# An antibody Fv against a bacterial nuclear transport factor 2 family protein

The starting design was an antibody Fv that sat across a loop, a strand and a helix of its target, a bacterial protein of the nuclear transport factor 2 family.

Target sequence: MSDTTTDALREITEARAIEILKAKYFRLLDTKQWDAWRALFTDDFEGTYEGPHPDIQFSSADEMVAMNRKMLADASTVHHGHTPEIDLTGADTATGIWAMVDIVKLGDGFTGYGHYHDEYRKVNGEWKIAKTHLRRTVVEPGTPREA

Starting design: VH: QVQLQQSDAELVKPGASVKISCKASGYRDYGGRHHWAKQKPEQGLEWIGYIDMEDGDTKYNEKFKGKATLTADKSSSTAYMQLNSLTSEDSAVYFCKRGFPQHWGQGTTLTVSS VL: DIQMTQSPASLSVSVGETVTITCRASENIYLFVAWYQQKQGKSPQLLVYAGDFLKDGVPSRFSGSGSGTQYSLKINSLQSEDFGSYYCQHALFFTFTFGGGTRLEIK

The two are predicted to dock like this:
Amino acid sequence: MSDTTTDALREITEARAIEILKAKYFRLLDTKQWDAWRALFTDDFEGTYEGPHPDIQFSSADEMVAMNRKMLADASTVHHGHTPEIDLTGADTATGIWAMVDIVKLGDGFTGYGHYHDEYRKVNGEWKIAKTHLRRTVVEPGTPREA
Amino acid sequence: QVQLQQSDAELVKPGASVKISCKASGYRDYGGRHHWAKQKPEQGLEWIGYIDMEDGDTKYNEKFKGKATLTADKSSSTAYMQLNSLTSEDSAVYFCKRGFPQHWGQGTTLTVSS
Amino acid sequence: DIQMTQSPASLSVSVGETVTITCRASENIYLFVAWYQQKQGKSPQLLVYAGDFLKDGVPSRFSGSGSGTQYSLKINSLQSEDFGSYYCQHALFFTFTFGGGTRLEIK
């Protein structure tokens, strides 16, 4: 009974920590806090953006940060994730699938819909993003910027 | 390492169909879309379309709708492009590729000759 | 569909010169541009993506620039291995289009 209760508490606590990690991912990206955003990723991070554009593979977090910093410098963005499917695959490993929407106001911009497929690793007691795959399945052209 | 191996060159008669294959090895989980492009001799590249290896979704350049049909066999990691009702205008090198960083097949030369 | 107009169609230049190749899109493509190099008889190879990001391993003498509908690839201090064909490609809103290409010949 105590082992079952301890396992349930761990699952809830770790899932909540991963939810906070991903919430920081969205907020720090949208507020362009690049150093803090970089810190959310493991040193061996790799990522993929799959969208209406050619797929973009990042072999490091530094590469992903550099591209986002450049592309979004003059953009307003909103990134939201929802209804995660979080699976604790080991003591220090987990996965997450997040429904998502992003609004990227770069010129006319776009609204994208799809899923993040993330892998997480706990490093020195702290969850970090080890892999991300953003798969946009629906993209709508944005509206002209107003005010 | 991802490698894309395309099928051998084809010599076919007008009106025939041909099916070109593109087998991936060393697959990485960074996008499931295989793109196809056409390049006529001494000419530029034209995008034909893609097939998503994960769910079979396809998208075509309007110019190639009805000419090209994209299919995939996920179990063998092989994408296929069938070209129908061949004419001399279909004589070209055809490339498959995967996303970024790019991985291009070696090309398949198609010659349509009477 | 978005059209890409690439110029010039060909260039004959000497080693050490600087070359600029341009692409104009029929509508705003928001930095969703890639540049490829293709050697005779070979598959295309990515040089630049997302407007101005060099692919790892590409020499720093290559650079991309542009915004809106106008994009450029610049090659500083041309080397003999830089000859071949160059293509821009845009991809936005499910449309994937190559420019017509530029043949770069070394004098």
């Amino acid at each position: 009974m105590s082992d079952t209760t301890t396992d349930a508490l761990r699952e809830i606590t770790e899932a909540r920590a991963i939810e906070i990690l991903k919430a920081k991912y969205f907020r720090l990206l949208d507020t362009k806090q690049w150093d803090a955003w970089r810190a959310l990723f493991t040193d061996d991070f790799e990522g993929t953006y799959e969208g209406p554009h050619p797929d973009i593979q990042f072999s490091s977090a530094d590469e992903m940060v550099a591209m986002n910093r450049k592309m979004l410098a003059d953009a307003s963005t909103v990134h939201h994730g929802h209804t995660p499917e979080i699976d604790l695959t080991g003591a220090d490993t987990a996965t997450g699938i997040w429904a998502m929407v992003d609004i990227v106001k770069l010129g006319d911009g776009f609204t994208g819909y799809g899923h993040y497929h993330d892998e997480y690793r706990k490093v020195n007691g702290e969850w970090k993003i080890a892999k991300t795959h953003l798969r946009r399945t629906v993209v709508e052209p944005g509206t002209p910027r107003e005010a | 390492q991802v490698q894309l191996q395309q099928s051998d060159a084809e010599l076919v008669k007008p009106g025939a169909s041909v099916k070109i294959s593109c087998k991936a090895s060393g697959y990485r989980d960074y996008g499931g879309r295989h793109h196809w492009a056409k390049q006529k001799p001494e000419q530029g590249l034209e995008w034909i379309g893609y097939i998503d290896m994960e769910d079979g979704d396809t998208k075509y350049n309007e110019k190639f709708k009805g000419k090209a049909t994209l299919t995939a066999d996920k179990s063998s990691s092989t994408a296929y492009m069938q070209l129908n009702s061949l004419t001399s205008e279909d004589s070209a090198v055809y490339f498959c590729k995967r996303g970024f960083p790019q991985h291009w097949g070696q090309g398949t030369t198609l010659t349509v000759s009477s | 569909d978005i059209q890409m107009t690439q110029s010039p169609a060909s260039l004959s230049v000497s080693v050490g010169e600087t070359v600029t190749i341009t692409c104009r899109a029929s509508e705003n493509i928001y930095l969703f541009v890639a540049w490829y190099q293709q050697k005779q008889g070979k598959s295309p190879q990515l040089l630049v993506y997302a407007g101005d990001f060099l692919k790892d391993g590409v020499p720093s003498r290559f650079s991309g620039s542009g915004s809106g509908t106008q994009y450029s690839l610049k090659i500083n201090s041309l080397q003999s291995e830089d000859f071949g064909s160059y293509y821009c490609q845009h991809a936005l809103f499910f449309t994937f289009t190559f420019g017509g290409g530029t043949r770069l010949e070394i004098k």

All structures and outcomes described here were computed rather than measured. Residues are numbered sequentially along each chain, without an antibody numbering scheme.

The heavy chain supplied most of the charge pairing. Its R28 met target E46, its R33 met target E50 and D55, and its D52 and D55 met target R135. Heavy-chain F100 made backbone hydrogen bonds with target D55 and Q57. The light chain offered mainly aromatic side chains, which covered the target's P52–P54 loop, the helix bearing M67 and M71, and a patch around F110 and V139.

## The I56 strand and the neighbouring helix

Heavy-chain P101N with light-chain F32W merited attention for a large predicted improvement in binding. In CDR-H3, the proline had rested on target Q57, whereas asparagine hydrogen-bonded to that residue's backbone and lay against I56. In CDR-L1, tryptophan kept the phenylalanine's contacts with target H53 and M71 and extended to P54, I56 and M67. A polar group at the strand and a broader ring between loop and helix both seem well suited, although their contributions were not separated. This design became the parent sequence.

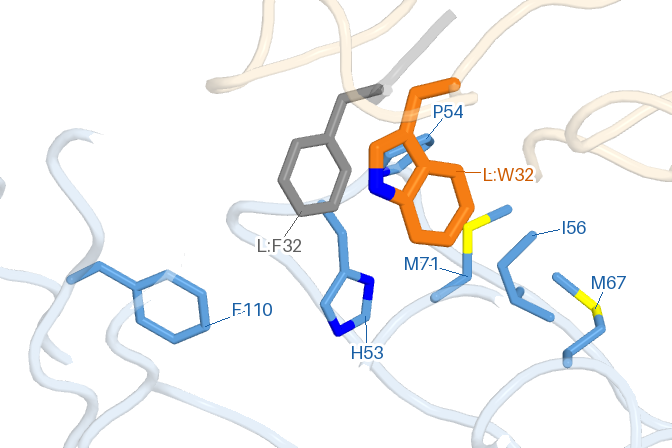
Light-chain F32W beside target H53, P54, I56, M67, M71 and F110, with the old side chain gray, the new one orange and target residues blue. In every panel, a dashed line is a polar contact in that particular model; the discussion ignores those that don't recur across predictions.

Heavy-chain G99A gave a gain in predicted affinity. This CDR-H3 glycine had only grazed target D55, while alanine fitted against I56 and Q57. The added methyl group probably filled a small gap and may also have steadied the loop. The substitution was carried forward.

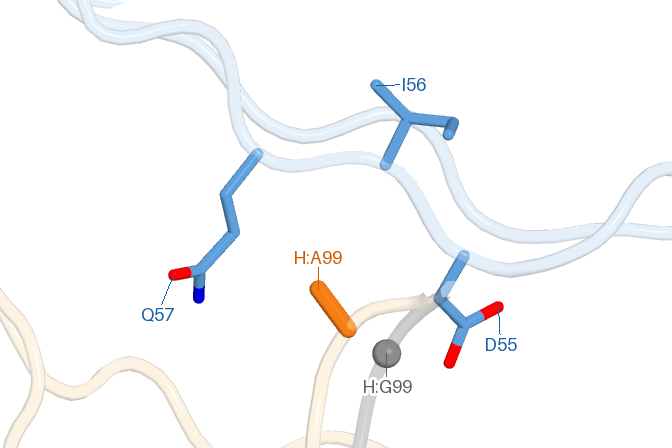
Heavy-chain G99A beside target D55, I56 and Q57.

Against the parent sequence, light-chain D52W likely lost on binding. The CDR-L2 aspartate had formed a salt bridge with K70 on the target helix. Tryptophan lay against the same lysine but could not pair with its charge, which suggests that charge mattered more than surface area here. The aspartate was retained.

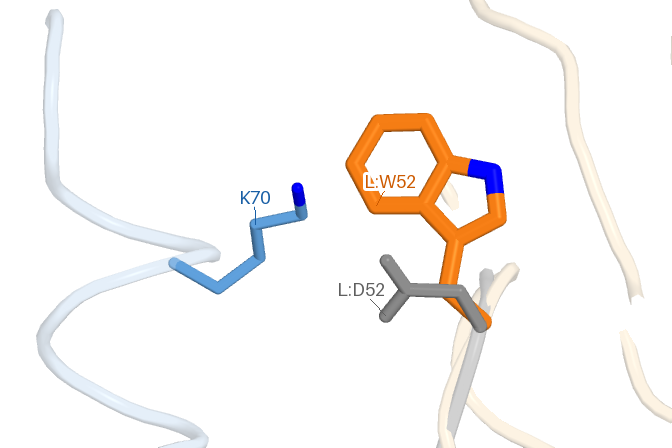
Light-chain D52W beside target K70.

## The acidic surface and the P52 loop

Incorporating heavy-chain Y27F/R33P was predicted to reduce affinity sharply. In CDR-H1, Y27 had touched target E46, and R33 had formed salt bridges with target E50 and D55. Neither replacement held a steady contact, and the Fv adopted a different pose. Removing a positive charge from this acidic surface is a plausible cause, but the lost hydroxyl or proline's backbone restriction could have contributed. The parent sequence stood.

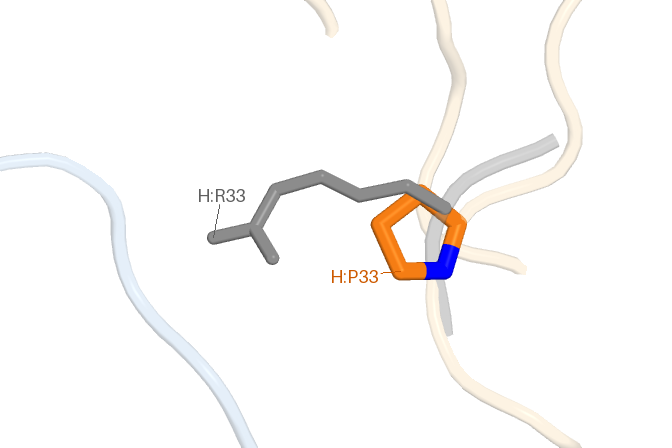
Heavy-chain R33P, with the old binder laid onto the new pose and no target residue close enough to be drawn.

With heavy-chain F100G/Q102A and light-chain F94Y, binding was expected to fall far below that of the parent sequence. F100 had covered target P54 and I56 and bonded to the D55 backbone, but glycine only skimmed the strand. Alanine gave up the faint contact of Q102 with target Q57. The CDR-L3 tyrosine gained a hydrogen bond to the backbone of target G51 while losing P52. Stripping the ring from CDR-H3 was the most evident liability, though it was not tested alone. None of these substitutions was kept.

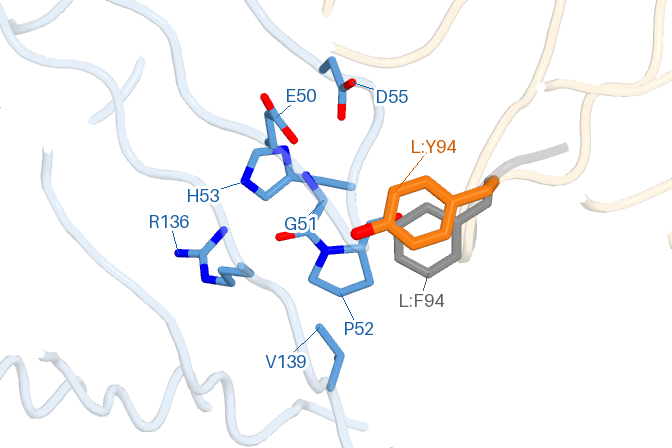
Light-chain F94Y beside target E50, G51, P52, H53, D55, R136 and V139.

Following heavy-chain A99P/N101R and light-chain F94Y, the modelled complex showed severely impaired binding. The Fv could not be placed reliably, so its new contacts were unknown. In the parent sequence, A99 and N101 lay against target I56, N101 hydrogen-bonded to E63 and the Q57 backbone, and F94 covered G51 and P52. Proline and a long arginine may have been hard to accommodate so close to the strand. The design was set aside.

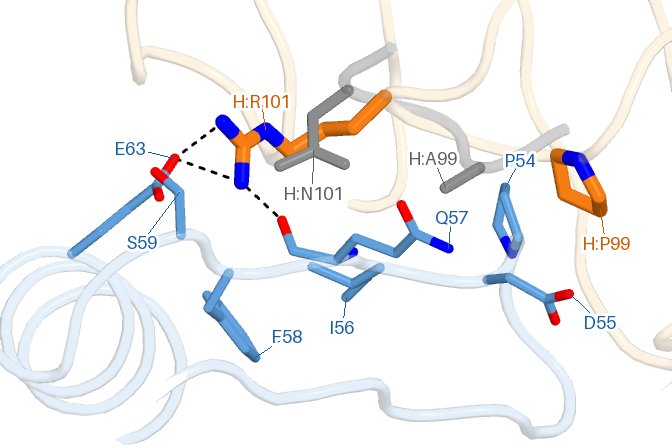
Heavy-chain A99P/N101R beside target P54, D55, I56, Q57, F58, S59 and E63.

## The helix face and the T48 strand

Heavy-chain Y30N with light-chain F53N/F94L merited attention for a large predicted impairment of binding. Heavy-chain position 30 lost its contact with target K131. Light-chain F53 had spread over A66, M67 and K70 of the target helix, which asparagine scarcely reached, and leucine at 94 only brushed the P52 loop. The smaller side chains probably left these surfaces poorly covered. New contacts from heavy-chain D29 to target K131 and H133 did not compensate, and the parent sequence was unchanged.

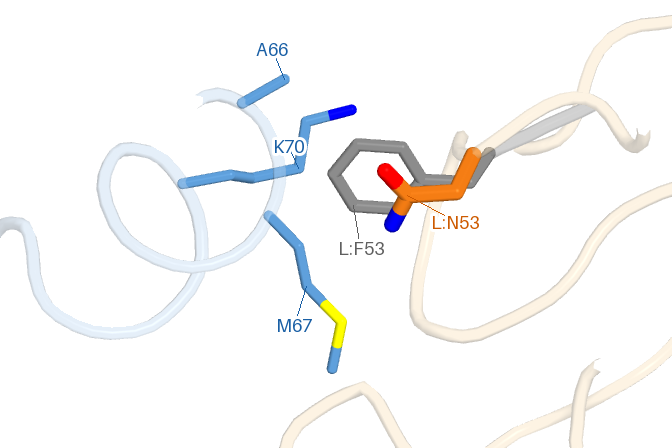
Light-chain F53N beside target A66, M67 and K70.

Heavy-chain G32L brought a gain in predicted affinity. The CDR-H1 glycine had hardly reached target E50, whereas leucine settled against T48, E50, D55 and Q57. These residues are polar, but their side-chain carbons can support a nonpolar neighbour, and leucine apparently filled vacant space among them. Heavy-chain R98 also gained a hydrogen bond to target Q57. This design became the parent sequence.

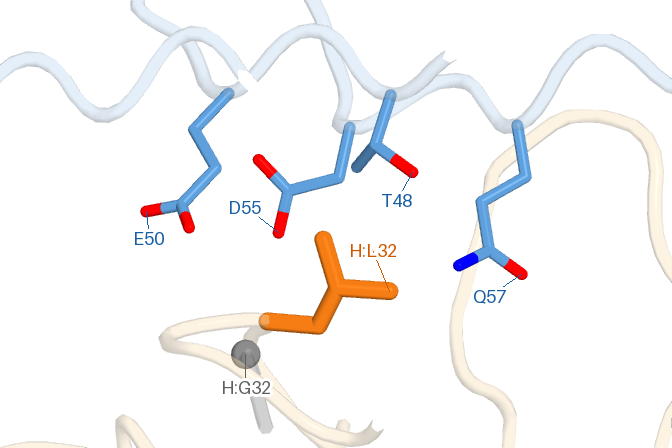
Heavy-chain G32L beside target T48, E50, D55 and Q57.

Against the new parent sequence, heavy-chain L32Y/N101L with light-chain W32E likely lost by a wide margin. Tyrosine gave up the leucine's fit and only grazed target E50 and R135. Leucine at 101 touched target P54 and I56 and bonded to D55 through its backbone, but lacked the hydrogen bonds to Q57 and E63. Glutamate kept only target H53 from the tryptophan's broad footprint, as might be expected of a charge in a largely nonpolar site. Any of these changes could have hurt, and none was retained.

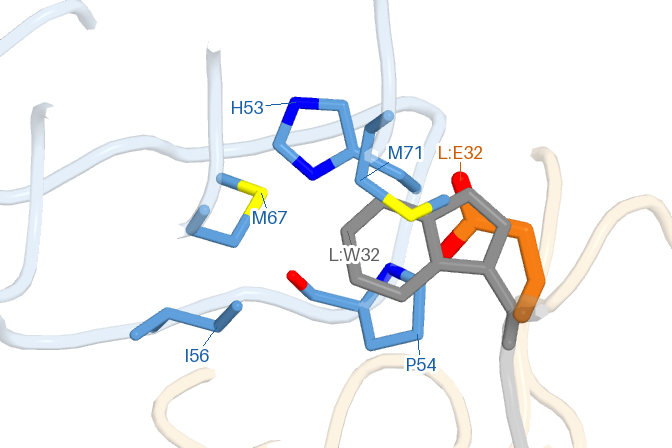
Light-chain W32E beside target H53, P54, I56, M67 and M71.

## The rim of the interface and target R135

Incorporating heavy-chain Y30T left predicted affinity about the same. In this parent sequence the tyrosine had no steady contact with the target, and threonine made none either, so the position appeared tolerant. The tyrosine stayed.

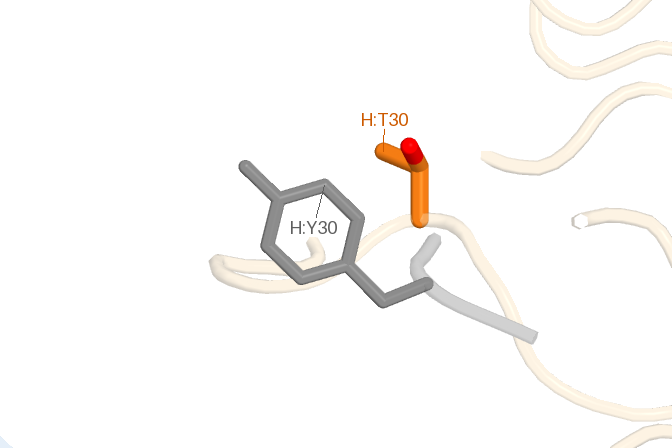
Heavy-chain Y30T, with the old binder laid onto the new pose and no target residue close enough to be drawn.

With heavy-chain R28W/D55W and light-chain Y30Q, binding was expected to decrease. Tryptophan at 28 removed a positive charge from near target K131 and made a hydrogen bond to Q57. At 55, however, a salt bridge to target R135 gave way to simple packing. Light-chain glutamine exchanged the tyrosine's cover of target L106 and G107 for a hydrogen bond to the L106 backbone. The lost charge pair and aromatic cover may have outweighed the gains, and the design was dropped.

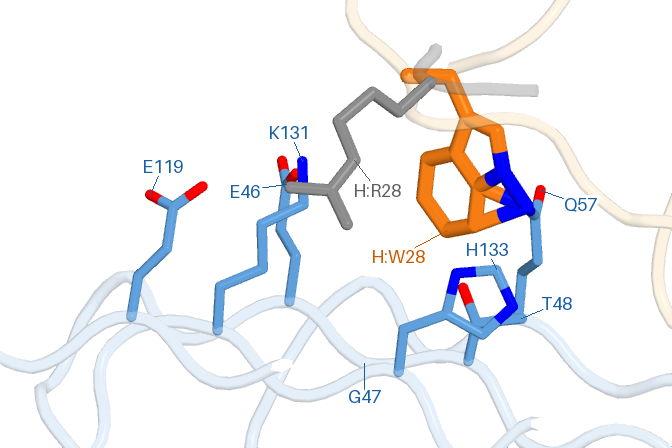
Heavy-chain R28W beside target E46, G47, T48, Q57, E119, K131 and H133.

Following heavy-chain D55L/F100N and light-chain F94W, the modelled complex showed much weaker binding. Leucine could not reproduce the salt bridge to target R135. Asparagine at 100 preserved the contact with target P54 and the backbone bond to D55, but no longer covered I56. Tryptophan at 94 added target V139 to its contacts with G51 and P52, evidently too little to rescue the combination. The parent sequence stood.

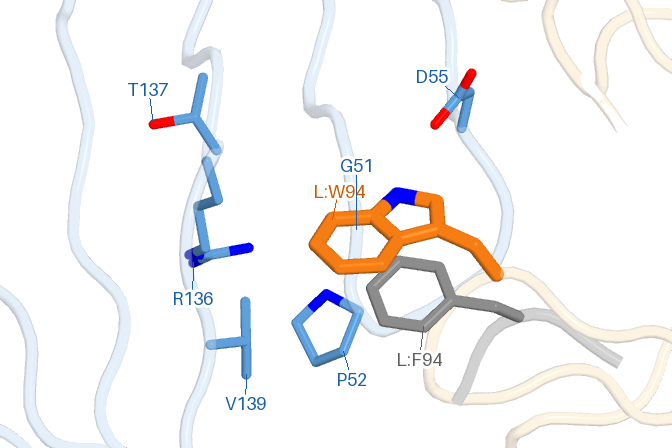
Light-chain F94W beside target G51, P52, D55, R136, T137 and V139.

## The surface from H53 to M71 and its flanks

Heavy-chain D52W with light-chain W32Y/A50I merited attention for a large predicted impairment of binding. Tryptophan removed a negative charge from near target E50, but also broke a salt bridge to R135, resting on R135 and T137 instead. Light-chain tyrosine fell short of target I56 and M67. Isoleucine at 50 reached I56, while heavy-chain N101 lost that contact, which may indicate crowding. These substitutions were not adopted.

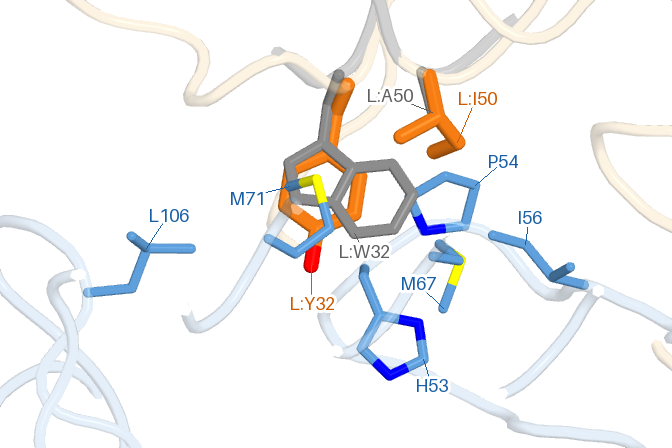
Light-chain W32Y/A50I beside target H53, P54, I56, M67, M71 and L106.

Heavy-chain L32R with light-chain Y49I/L92W produced a loss in predicted affinity. Although target E50 and D55 are acidic, arginine made only glancing contact with them and gave up the leucine's packing. Isoleucine at framework position 49 kept target M67 but had no hydroxyl to bond with E63. In CDR-L3, tryptophan widened the leucine's contact with target H53 to include P52 and F110. The losses apparently prevailed, and the parent sequence remained.

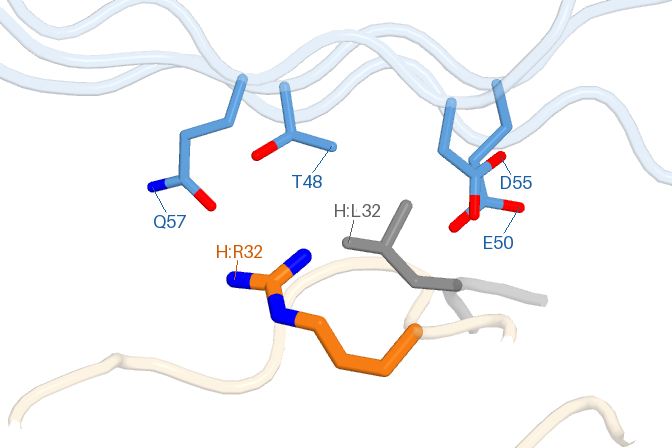
Heavy-chain L32R beside target T48, E50, D55 and Q57.

## CDR-L3 and the heavy-chain contacts along the strands

Against the parent sequence, light-chain A91L likely lost heavily on binding. Alanine and leucine both touched target P54, so the direct contact did not explain the result. Nearby, light-chain W32 lost P54 and heavy-chain N101 lost its hydrogen bond to target E63, although heavy-chain R33 gained bonds to the target loop. The larger side chain may have displaced its neighbours in a tight space. Alanine was retained.

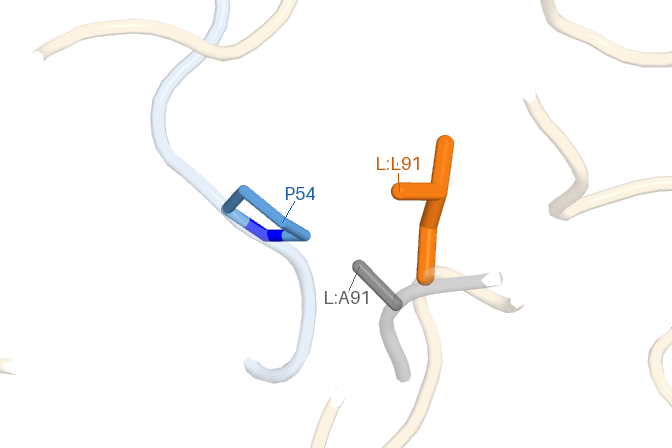
Light-chain A91L beside target P54.

Incorporating heavy-chain D29S/Y30S and light-chain L92W was predicted to raise affinity. Tryptophan again reached beyond target H53 to P52 and F110. Neither heavy-chain position held a steady target contact before or after, yet neighbouring Y27 gained a hydrogen bond to target E46, and R28 gained one to the G47 backbone. The serines may have let CDR-H1 settle closer, so the benefit cannot be assigned to tryptophan alone. All three substitutions entered the parent sequence.

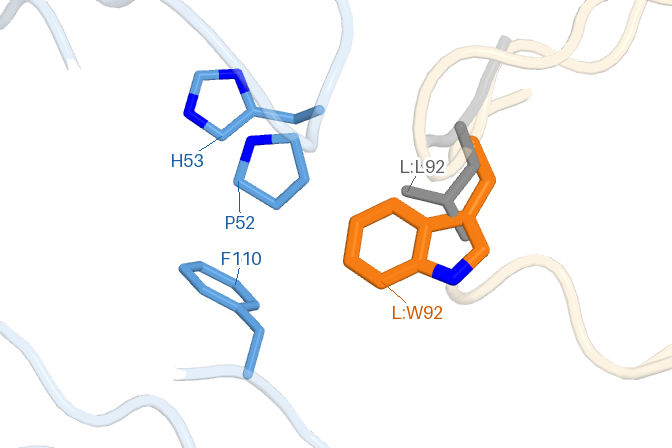
Light-chain L92W beside target P52, H53 and F110.

With heavy-chain N101Y, binding was expected to drop far below that of the parent sequence. Tyrosine lay against target P54 and I56 but lost the asparagine's hydrogen bonds to E63 and the Q57 backbone. The recently gained CDR-H1 bonds to target E46 and G47 also disappeared. Position 101 therefore seemed to need a compact polar side chain, and asparagine was kept.

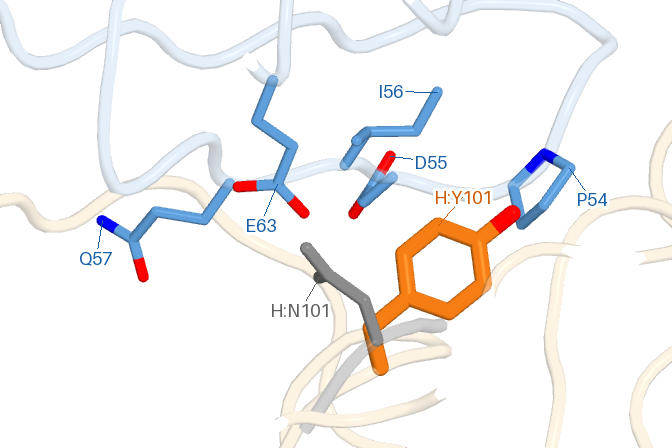
Heavy-chain N101Y beside target P54, D55, I56, Q57 and E63.

## The assembled interface

The best design carried heavy-chain D29S/Y30S/G32L/G99A/P101N and light-chain F32W/L92W. It was predicted to bind far better than the starting design, and its interface was modelled with confidence.

Final design: VH: QVQLQQSDAELVKPGASVKISCKASGYRSSGLRHHWAKQKPEQGLEWIGYIDMEDGDTKYNEKFKGKATLTADKSSSTAYMQLNSLTSEDSAVYFCKRAFNQHWGQGTTLTVSS VL: DIQMTQSPASLSVSVGETVTITCRASENIYLWVAWYQQKQGKSPQLLVYAGDFLKDGVPSRFSGSGSGTQYSLKINSLQSEDFGSYYCQHAWFFTFTFGGGTRLEIK

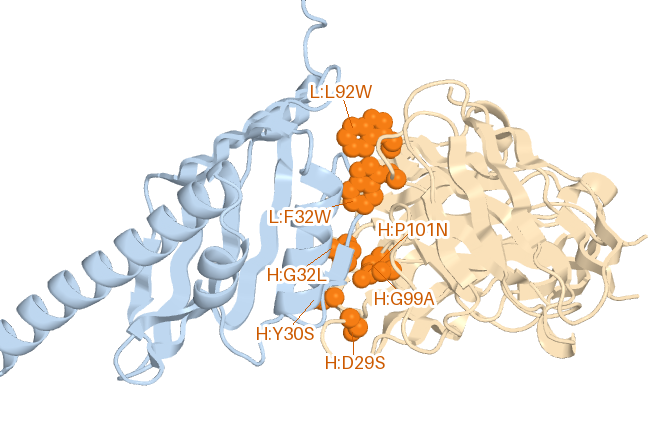
The whole final complex, with the target pale blue, the binder pale orange and side chains that differ from the start shown as orange spheres.

The predictions favored close packing around target P52–Q57 and the adjoining helix. The clearest preferences, from single substitutions, were for leucine at heavy-chain 32, alanine at 99 and asparagine at 101, together with a small alanine at light-chain 91 and an aspartate at light-chain 52 facing target K70.

Combined substitutions gave less direct support to the rest of the interface. They favored aromatic cover from heavy-chain F100 and light-chain W32, F53 and W92, with heavy-chain R33 facing target E50 and D55, and heavy-chain D52 and D55 facing target R135. Heavy-chain position 30 appeared tolerant. Added bulk was favored where it reached uncovered surface. The changes to avoid were crowding light-chain 91, shrinking the central aromatic residues, and trading salt bridges or the hydrogen bonds of heavy-chain N101 for packing alone.